The binder covers a patch of strands and adjoining loops on the single-stranded DNA-binding protein of Enterobacteriaceae, where aromatic side chains lie alongside exposed backbone and charged groups.

Target sequence: MAKGINRVTLVGYLGQEPKIFREAEIAVAKLSLATSEEWTDKLTGEEKKQTEWHHVTLFGKLADVAEKFLHTGSLIFVEGQLQTHRWKDQSDIERYTTEIVVKHGGTMQMLGQATGTQSELLASSPIDFDEDA

Starting antibody Fv: VH: DVQLQESGPSLVKPSQTLSLTCSVTGDSVSSDGWSWIRKFPGNRLEYMGYVMQGGITFYNPSLKSRISITRDTSKNQYYLDLNSVTTEDTATYYCANIHLDYWGQGTLVTVSA VL: DIVLTQSPATLSVTPGNSVSLSCRASQSIGRKLHWYQQKSHESPRLLIKYADELESGIPSRFRGRGRGTRFRLSINSVETEDFGMYFCQQRDDNPWTFGGGTKLEIK

Computed backbone of the complex, before any changes:
Amino acid sequence: MAKGINRVTLVGYLGQEPKIFREAEIAVAKLSLATSEEWTDKLTGEEKKQTEWHHVTLFGKLADVAEKFLHTGSLIFVEGQLQTHRWKDQSDIERYTTEIVVKHGGTMQMLGQATGTQSELLASSPIDFDEDA
Amino acid sequence: DVQLQESGPSLVKPSQTLSLTCSVTGDSVSSDGWSWIRKFPGNRLEYMGYVMQGGITFYNPSLKSRISITRDTSKNQYYLDLNSVTTEDTATYYCANIHLDYWGQGTLVTVSA
Amino acid sequence: DIVLTQSPATLSVTPGNSVSLSCRASQSIGRKLHWYQQKSHESPRLLIKYADELESGIPSRFRGRGRGTRFRLSINSVETEDFGMYFCQQRDDNPWTFGGGTKLEIK
Repeated sequence: MAKGINRVTLVGYLGQEPKIFREAEIAVAKLSLATSEEWTDKLTGEEKKQTEWHHVTLFGKLADVAEKFLHTGSLIFVEGQLQTHRWKDQSDIERYTTEIVVKHGGTMQMLGQATGTQSELLASSPIDFDEDA
Repeated sequence: DVQLQESGPSLVKPSQTLSLTCSVTGDSVSSDGWSWIRKFPGNRLEYMGYVMQGGITFYNPSLKSRISITRDTSKNQYYLDLNSVTTEDTATYYCANIHLDYWGQGTLVTVSA
Repeated sequence: DIVLTQSPATLSVTPGNSVSLSCRASQSIGRKLHWYQQKSHESPRLLIKYADELESGIPSRFRGRGRGTRFRLSINSVETEDFGMYFCQQRDDNPWTFGGGTKLEIK
């Protein structure tokens, strides 16, 4: 069996409320998670920033937790894998979306307020007890 | 106790940039997300956008080419810049936290020649 | 953009009576609907979060309900301090949008 490593680790803030979908009793949560870098331009002294938006998908109990406890501005840790899928928009145009899917061996944790100390960032209880979405 | 106060000009000419400041007390501007909302004549509310931790921003697409929301942690303030204004930008402008449970008093900005 | 349609536009009520205000979303927003009150010359005040969660400090005569596309705000035994504008807001998708408002006025 050929194997590679497909693992993504992110710490970031939600930019939207979680979107929850339920089909065949399976809960799915779609998150919009932002990560950001800031630096000072050496030549101009300007502060610069770059924000990357990530699509994160949770299943099952993690989706239920997201619905109840996650909001815009929530700080979370996720570990999952990249997955790209094709879909058609309302104009029947094919689109491709790459997302981070949290499945078996992945996790999502709510983190405390981002006060700048490591212990406060890691103070939240882990909430990933569900291996199956 | 979190308090927010808008400040800036009450009159701006068309084509100029509207610049507003929100002063935050009782919390650090770096510890939460912060919003700008406006209310037009006729009681229509519009969510303009936010800046949150890490400098992450969202701008309403209706304004994306004209709007900038920034913050200055040393002054505990965040700012709205809305460029190329027209008379249709006449509104009462509010600052608020991202959850909209703390609001400033609002400031009326009139765009007129 | 998700459109929120509030009805009625104006609601006249005698203090002591109960009222119900409607907010309809153009697509399902789950329970991500908040209600705000704005009295004359004041800033908006958050009343209800997530369709039915009463904000701290808000009187229990206010009650929210709904899911999906249909939401209601009820006020049991309206008091004179309750007159003003009421807005719904969705937070399901960016940009967050507000309804057009319902004016609650004395009959």

All structures and outcomes here are computed, with each edit judged from a predicted interface rather than an experiment. Binder residues carry H: (heavy chain) or L: (light chain), target residues have no prefix, and numbering is sequential along each chain.

Initially, CDR-H2 gathers around Tyr13, with H:Ile56 also reaching Ala34, Thr51 and Trp53. H:Ile98 and L:Trp96 rest against Thr72, while other light-chain residues engage Gln16, Glu17, Lys19 and His71. This design is the first baseline, the running best against which each round is compared.

## Round 1

With H:p.Gln53Trp and H:p.Gly54His, the design ranks far worse. In the baseline, H:Gln53 lies against Tyr13 and the H:Gly54 backbone hydrogen-bonds to Ser36. The variant cannot be placed reliably. Adjacent rings may crowd CDR-H2, or the loop may need glycine's backbone freedom. Neither edit is kept.

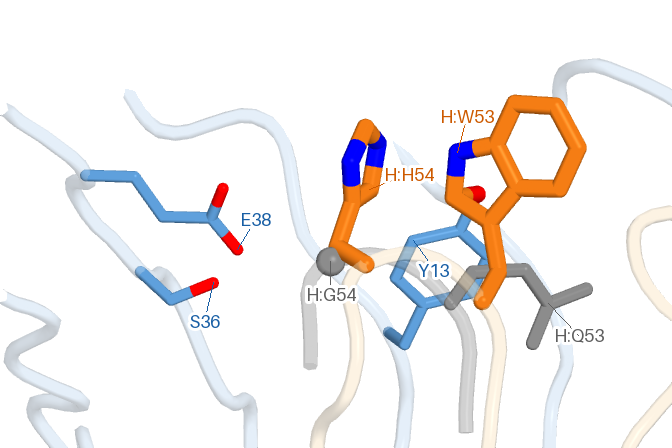
H:p.Gly54His and H:p.Gln53Trp, with old side chains gray, new ones orange, and target residues Tyr13, Ser36 and Glu38 blue. Each close-up shows one of several predicted models, with close polar atoms joined by dashes; the discussion ignores those that don't recur across predictions.

## Round 2

Predicted affinity rises with H:p.Gln53Pro and L:p.Asn94Leu. Proline retains the Tyr13 contact and may stiffen CDR-H2. In CDR-L3, leucine gives up asparagine's hydrogen bond to the Gly15 backbone but stays against Gln16, and nearby L:Asp92 gains a salt bridge to Lys19. This round alone cannot apportion the credit. Both edits enter the baseline.

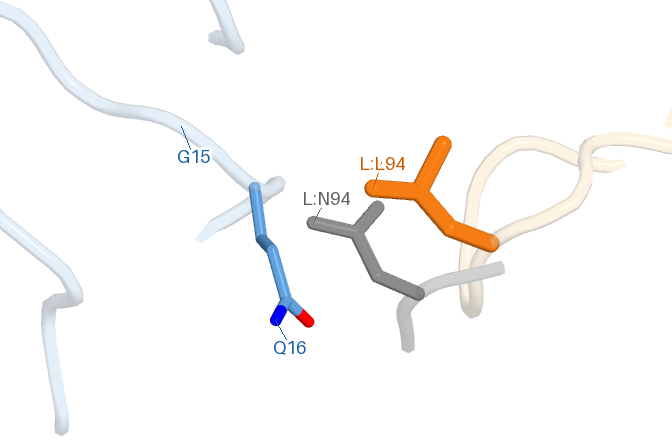
L:p.Asn94Leu beside target residues Gly15 and Gln16.

## Round 3

H:p.Tyr50Trp and H:p.Pro53Glu are expected to hurt considerably. In CDR-H2, tryptophan touches Gly15 and Thr72 but loses tyrosine's hydrogen bond to the Gly15 backbone. Glutamate stays on Tyr13 and adds a hydrogen bond to it. The lost backbone bond, or the cost of partly burying a charge, may outweigh that addition. The baseline stands.

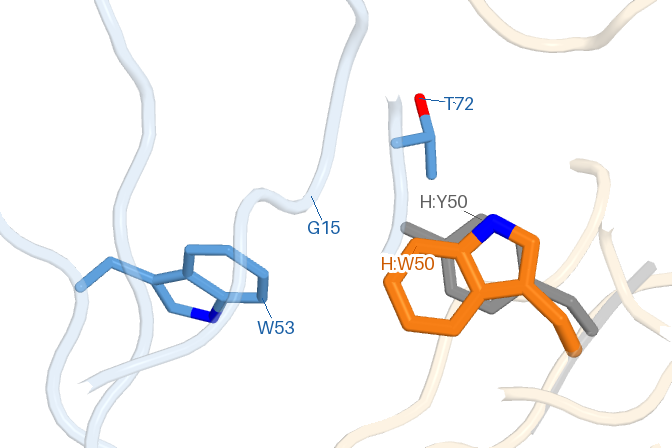
H:p.Tyr50Trp with target residues Gly15, Trp53 and Thr72.

## Round 4

H:p.Met52Leu and L:p.Lys32Ser leave the ranking about the same. Methionine only grazes Tyr13, Leu14, Gly15 and Gly73, whereas leucine settles against Gly73. In CDR-L1, the short serine loses lysine's hydrogen bond to the Pro18 backbone and most of its contact with Glu17. Those interactions may be dispensable, or the edits may offset each other. Neither is retained.

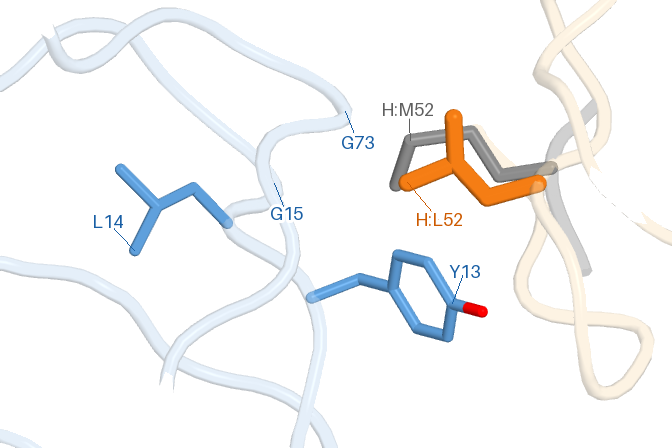
H:p.Met52Leu among target residues Tyr13, Leu14, Gly15 and Gly73.

## Round 5

A design carrying H:p.Ser31Asn and H:p.Ile98Thr is less likely to bind, by the model. Neither residue at H:31, in CDR-H1, makes a consistent contact. In CDR-H3, the smaller, more polar threonine scarcely reaches Thr72, which isoleucine covers. H:Tyr50 also leaves Thr72, and L:Asp92 loses its bonds to Lys19. Poorer packing around Thr72 is a plausible cause, and both edits are dropped.

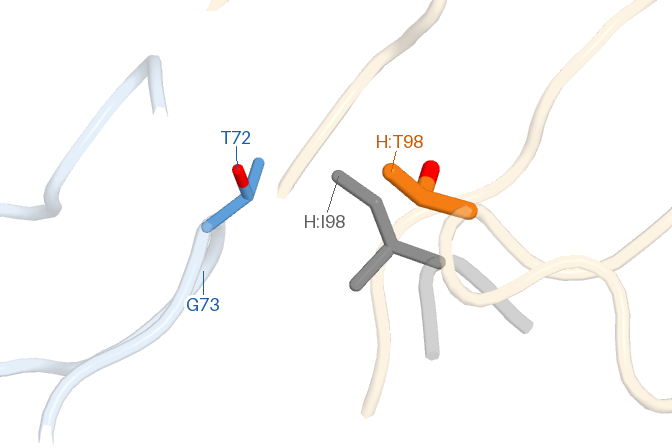
H:p.Ile98Thr near target residues Thr72 and Gly73.

## Round 6

After H:p.Met52Thr and H:p.Gly55Gln, predicted affinity falls sharply. Both original residues touch the target only lightly, the glycine at Glu38 and Lys49. No dependable pose emerges, so contacts cannot explain the fall. A β-branched threonine or the loss of glycine could distort CDR-H2. The baseline is unchanged.

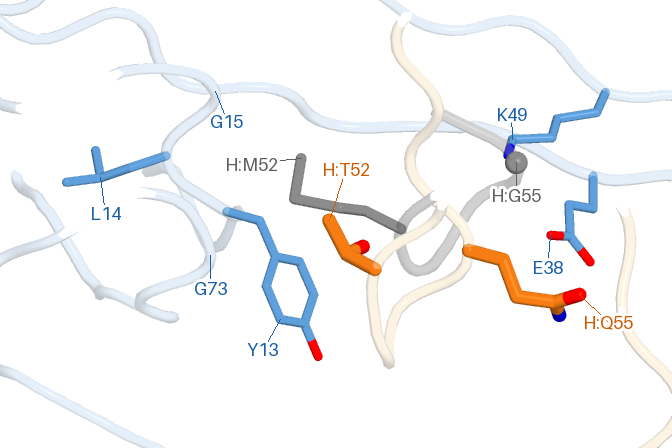
H:p.Gly55Gln and H:p.Met52Thr with target residues including Tyr13, Glu38, Lys49 and Gly73.

## Round 7

Combining H:p.Met52Leu with H:p.Pro53Gln yields a design roughly level with the baseline. Leucine again meets Gly73, and glutamine rests on Tyr13 as proline does. Read with round 4, this suggests that both substitutions are tolerated and that the gain in round 2 owes more to L:Leu94. Neither edit is adopted.

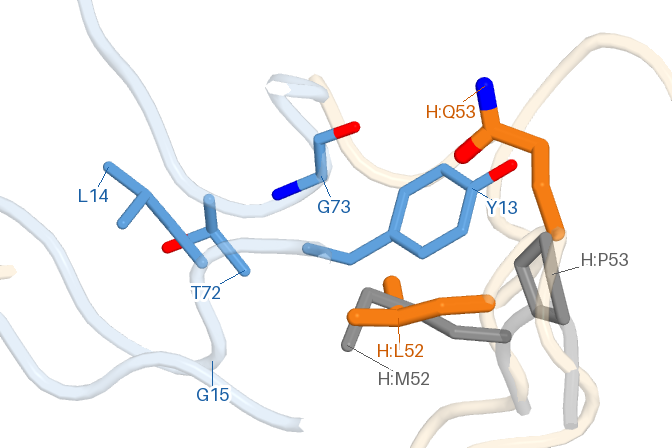
H:p.Met52Leu and H:p.Pro53Gln with target residues including Tyr13, Gly15 and Gly73.

## Round 8

H:p.Ser31Arg and L:p.Arg91Val make little difference to predicted affinity. The new heavy-chain arginine merely brushes Ala114 and Thr115, where serine has no lasting contact. In CDR-L3, valine remains against Glu17 but cannot form arginine's salt bridge. That bridge may contribute little, as is common when water competes for the charges, although compensation between the edits is possible. The baseline stays.

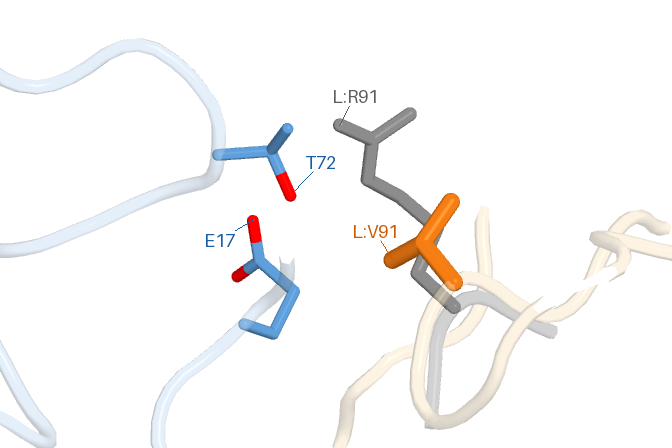
L:p.Arg91Val beside target residues Glu17 and Thr72.

## Round 9

The pair H:p.His99Lys and L:p.Leu94Asn ranks much lower. In CDR-H3, histidine skims His71 and Thr72, whereas lysine finds no stable partner. Asparagine contacts Gln16, as leucine does, without recovering its original bond to Gly15. The result fits a preference for leucine at L:94, but the new charge at H:99 could also be responsible. Both edits are discarded.

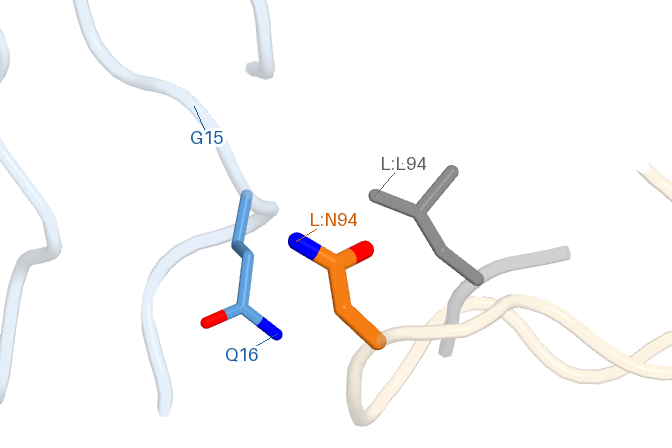
L:p.Leu94Asn next to target residues Gly15 and Gln16.

## Round 10

H:p.Met52Tyr and L:p.Asp93Glu make binding far less likely, by the model. The baseline contacts are faint at both sites, with L:Asp93 just reaching Gln16 and Lys19, and the variant's placement is too uncertain to interpret. A rigid aromatic ring may not fit where methionine and leucine do, though the longer acid cannot be excluded. Neither edit carries forward.

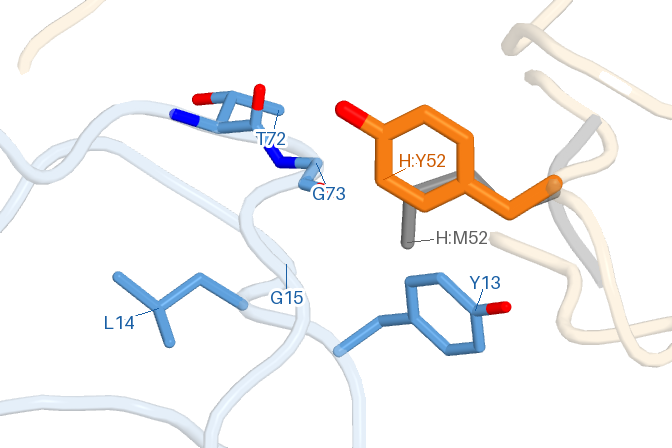
H:p.Met52Tyr among target residues Tyr13, Leu14, Gly15, Thr72 and Gly73.

## Round 11

With L:p.Tyr50Gln and L:p.Leu94Tyr, predicted affinity falls steeply. In the baseline, L:Tyr50 of CDR-L2 leans on His71 and hydrogen-bonds to it and to Glu17, while L:Leu94 meets Gln16. The variant has no trustworthy pose. Glutamine may fail to replace the ring's flat surface, and tyrosine may be too bulky beside Gln16. The baseline holds.

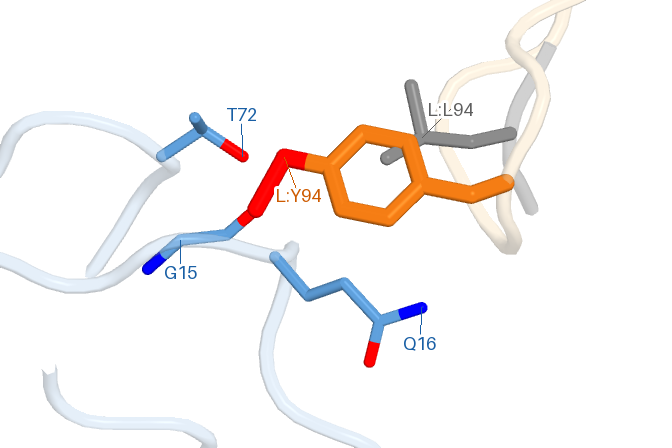
L:p.Leu94Tyr with target residues Gly15, Gln16 and Thr72.

## Round 12

H:p.Ile98Arg together with L:p.Asp93Glu ranks far worse. Arginine replaces isoleucine's packing against Thr72 with hydrogen bonds to the Thr72 and Gly73 backbone, and lies along Gly73 and Thr115. Glutamate forms a salt bridge to Lys19, but L:Asp92 loses both its bridge and its backbone bond there. The new polar contacts may not repay those losses and the cost of stripping water from arginine. Neither edit is kept.

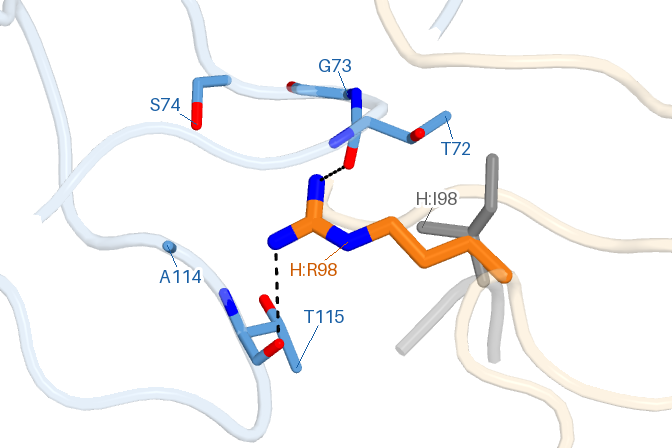
H:p.Ile98Arg with target residues Thr72, Gly73, Ser74, Ala114 and Thr115.

## Round 13

H:p.Ile98Leu and L:p.Asp92Ser are expected to help. Leucine preserves the nonpolar contact with Thr72 using a different branching pattern. Serine forfeits the salt bridge to Lys19 but keeps the backbone hydrogen bond. Meanwhile, Glu17 gains a salt bridge with L:Lys32 and loses its hydrogen bond to L:Tyr50. A better fit at Thr72 or less negative charge near Glu17 could explain the gain. Both edits join the baseline.

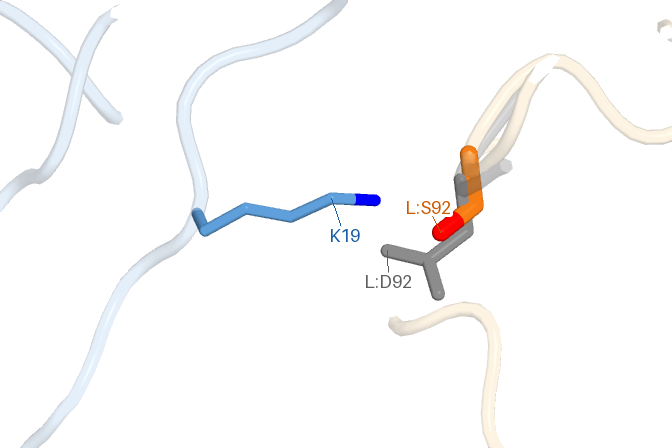
L:p.Asp92Ser beside target residue Lys19.

## Round 14

After H:p.Leu98Gln and L:p.Lys32Arg, the design ranks much lower. Glutamine still touches Thr72, but brings an amide in place of hydrocarbon. Arginine keeps lysine's packing and salt bridge with Glu17 and adds a hydrogen bond to the Pro18 backbone. However, the pose shifts and L:Ser92 loses its bond to Lys19. Either polarity at H:98 or bulk at L:32 could be the cause, and both edits are dropped.

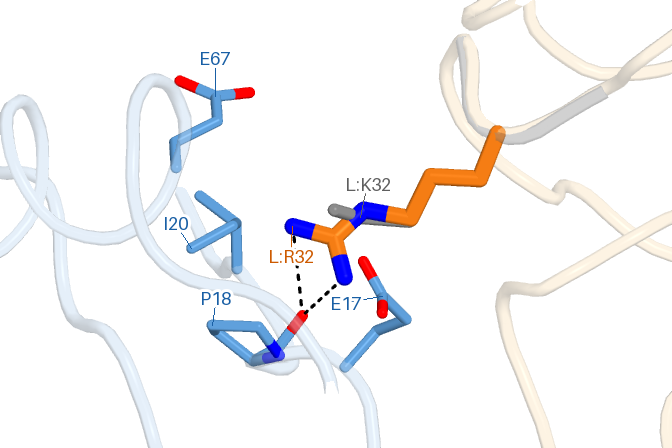
L:p.Lys32Arg, with the old binder laid onto the new pose, near target residues Glu17, Pro18, Ile20 and Glu67.

## What the predictions favor

The best design comes from round 13 and carries H:p.Gln53Pro, H:p.Ile98Leu, L:p.Asp92Ser and L:p.Asn94Leu. It ranks far higher than the start, with moderate confidence in its predicted interface.

Final sequence: VH: DVQLQESGPSLVKPSQTLSLTCSVTGDSVSSDGWSWIRKFPGNRLEYMGYVMPGGITFYNPSLKSRISITRDTSKNQYYLDLNSVTTEDTATYYCANLHLDYWGQGTLVTVSA VL: DIVLTQSPATLSVTPGNSVSLSCRASQSIGRKLHWYQQKSHESPRLLIKYADELESGIPSRFRGRGRGTRFRLSINSVETEDFGMYFCQQRSDLPWTFGGGTKLEIK

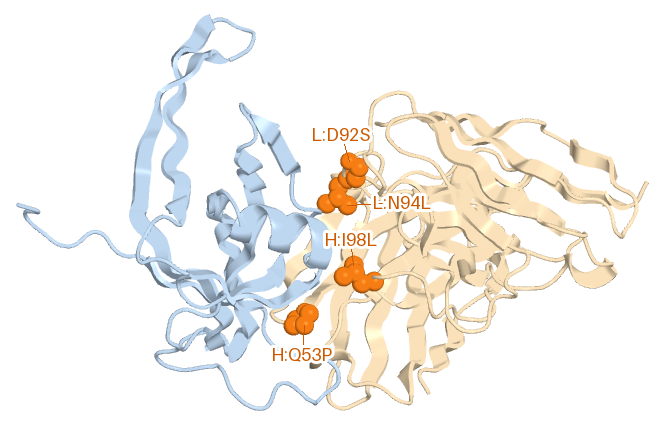
The whole final complex, with the target pale blue, the binder pale orange, and side chains that differ from the start as orange spheres.

Because the edits come in pairs, preferences at single positions remain inferences. The predictions favor a compact CDR-H2 over Tyr13: methionine or leucine at H:52, proline or glutamine at H:53, and glycines at H:54 and H:55, whose backbones bond to Ser36 and Lys49. They also favor medium-sized aliphatic side chains at H:98, against Thr72, and at L:94, against Gln16. Tyrosines at H:50 and L:50 supply hydrogen bonds to the Gly15 backbone and His71, respectively. H:Ile56 and L:Trp96 provide further packing but are untested.

Around Glu17 and Lys19, the preferred design uses salt bridges from L:Lys32 and L:Asp93 and a backbone bond from L:Ser92, while bridges from L:91 and L:92 appear expendable. The predictions argue against enlarging CDR-H2 residues, replacing either interface tyrosine, or putting polar side chains at H:98, even when new hydrogen bonds appear.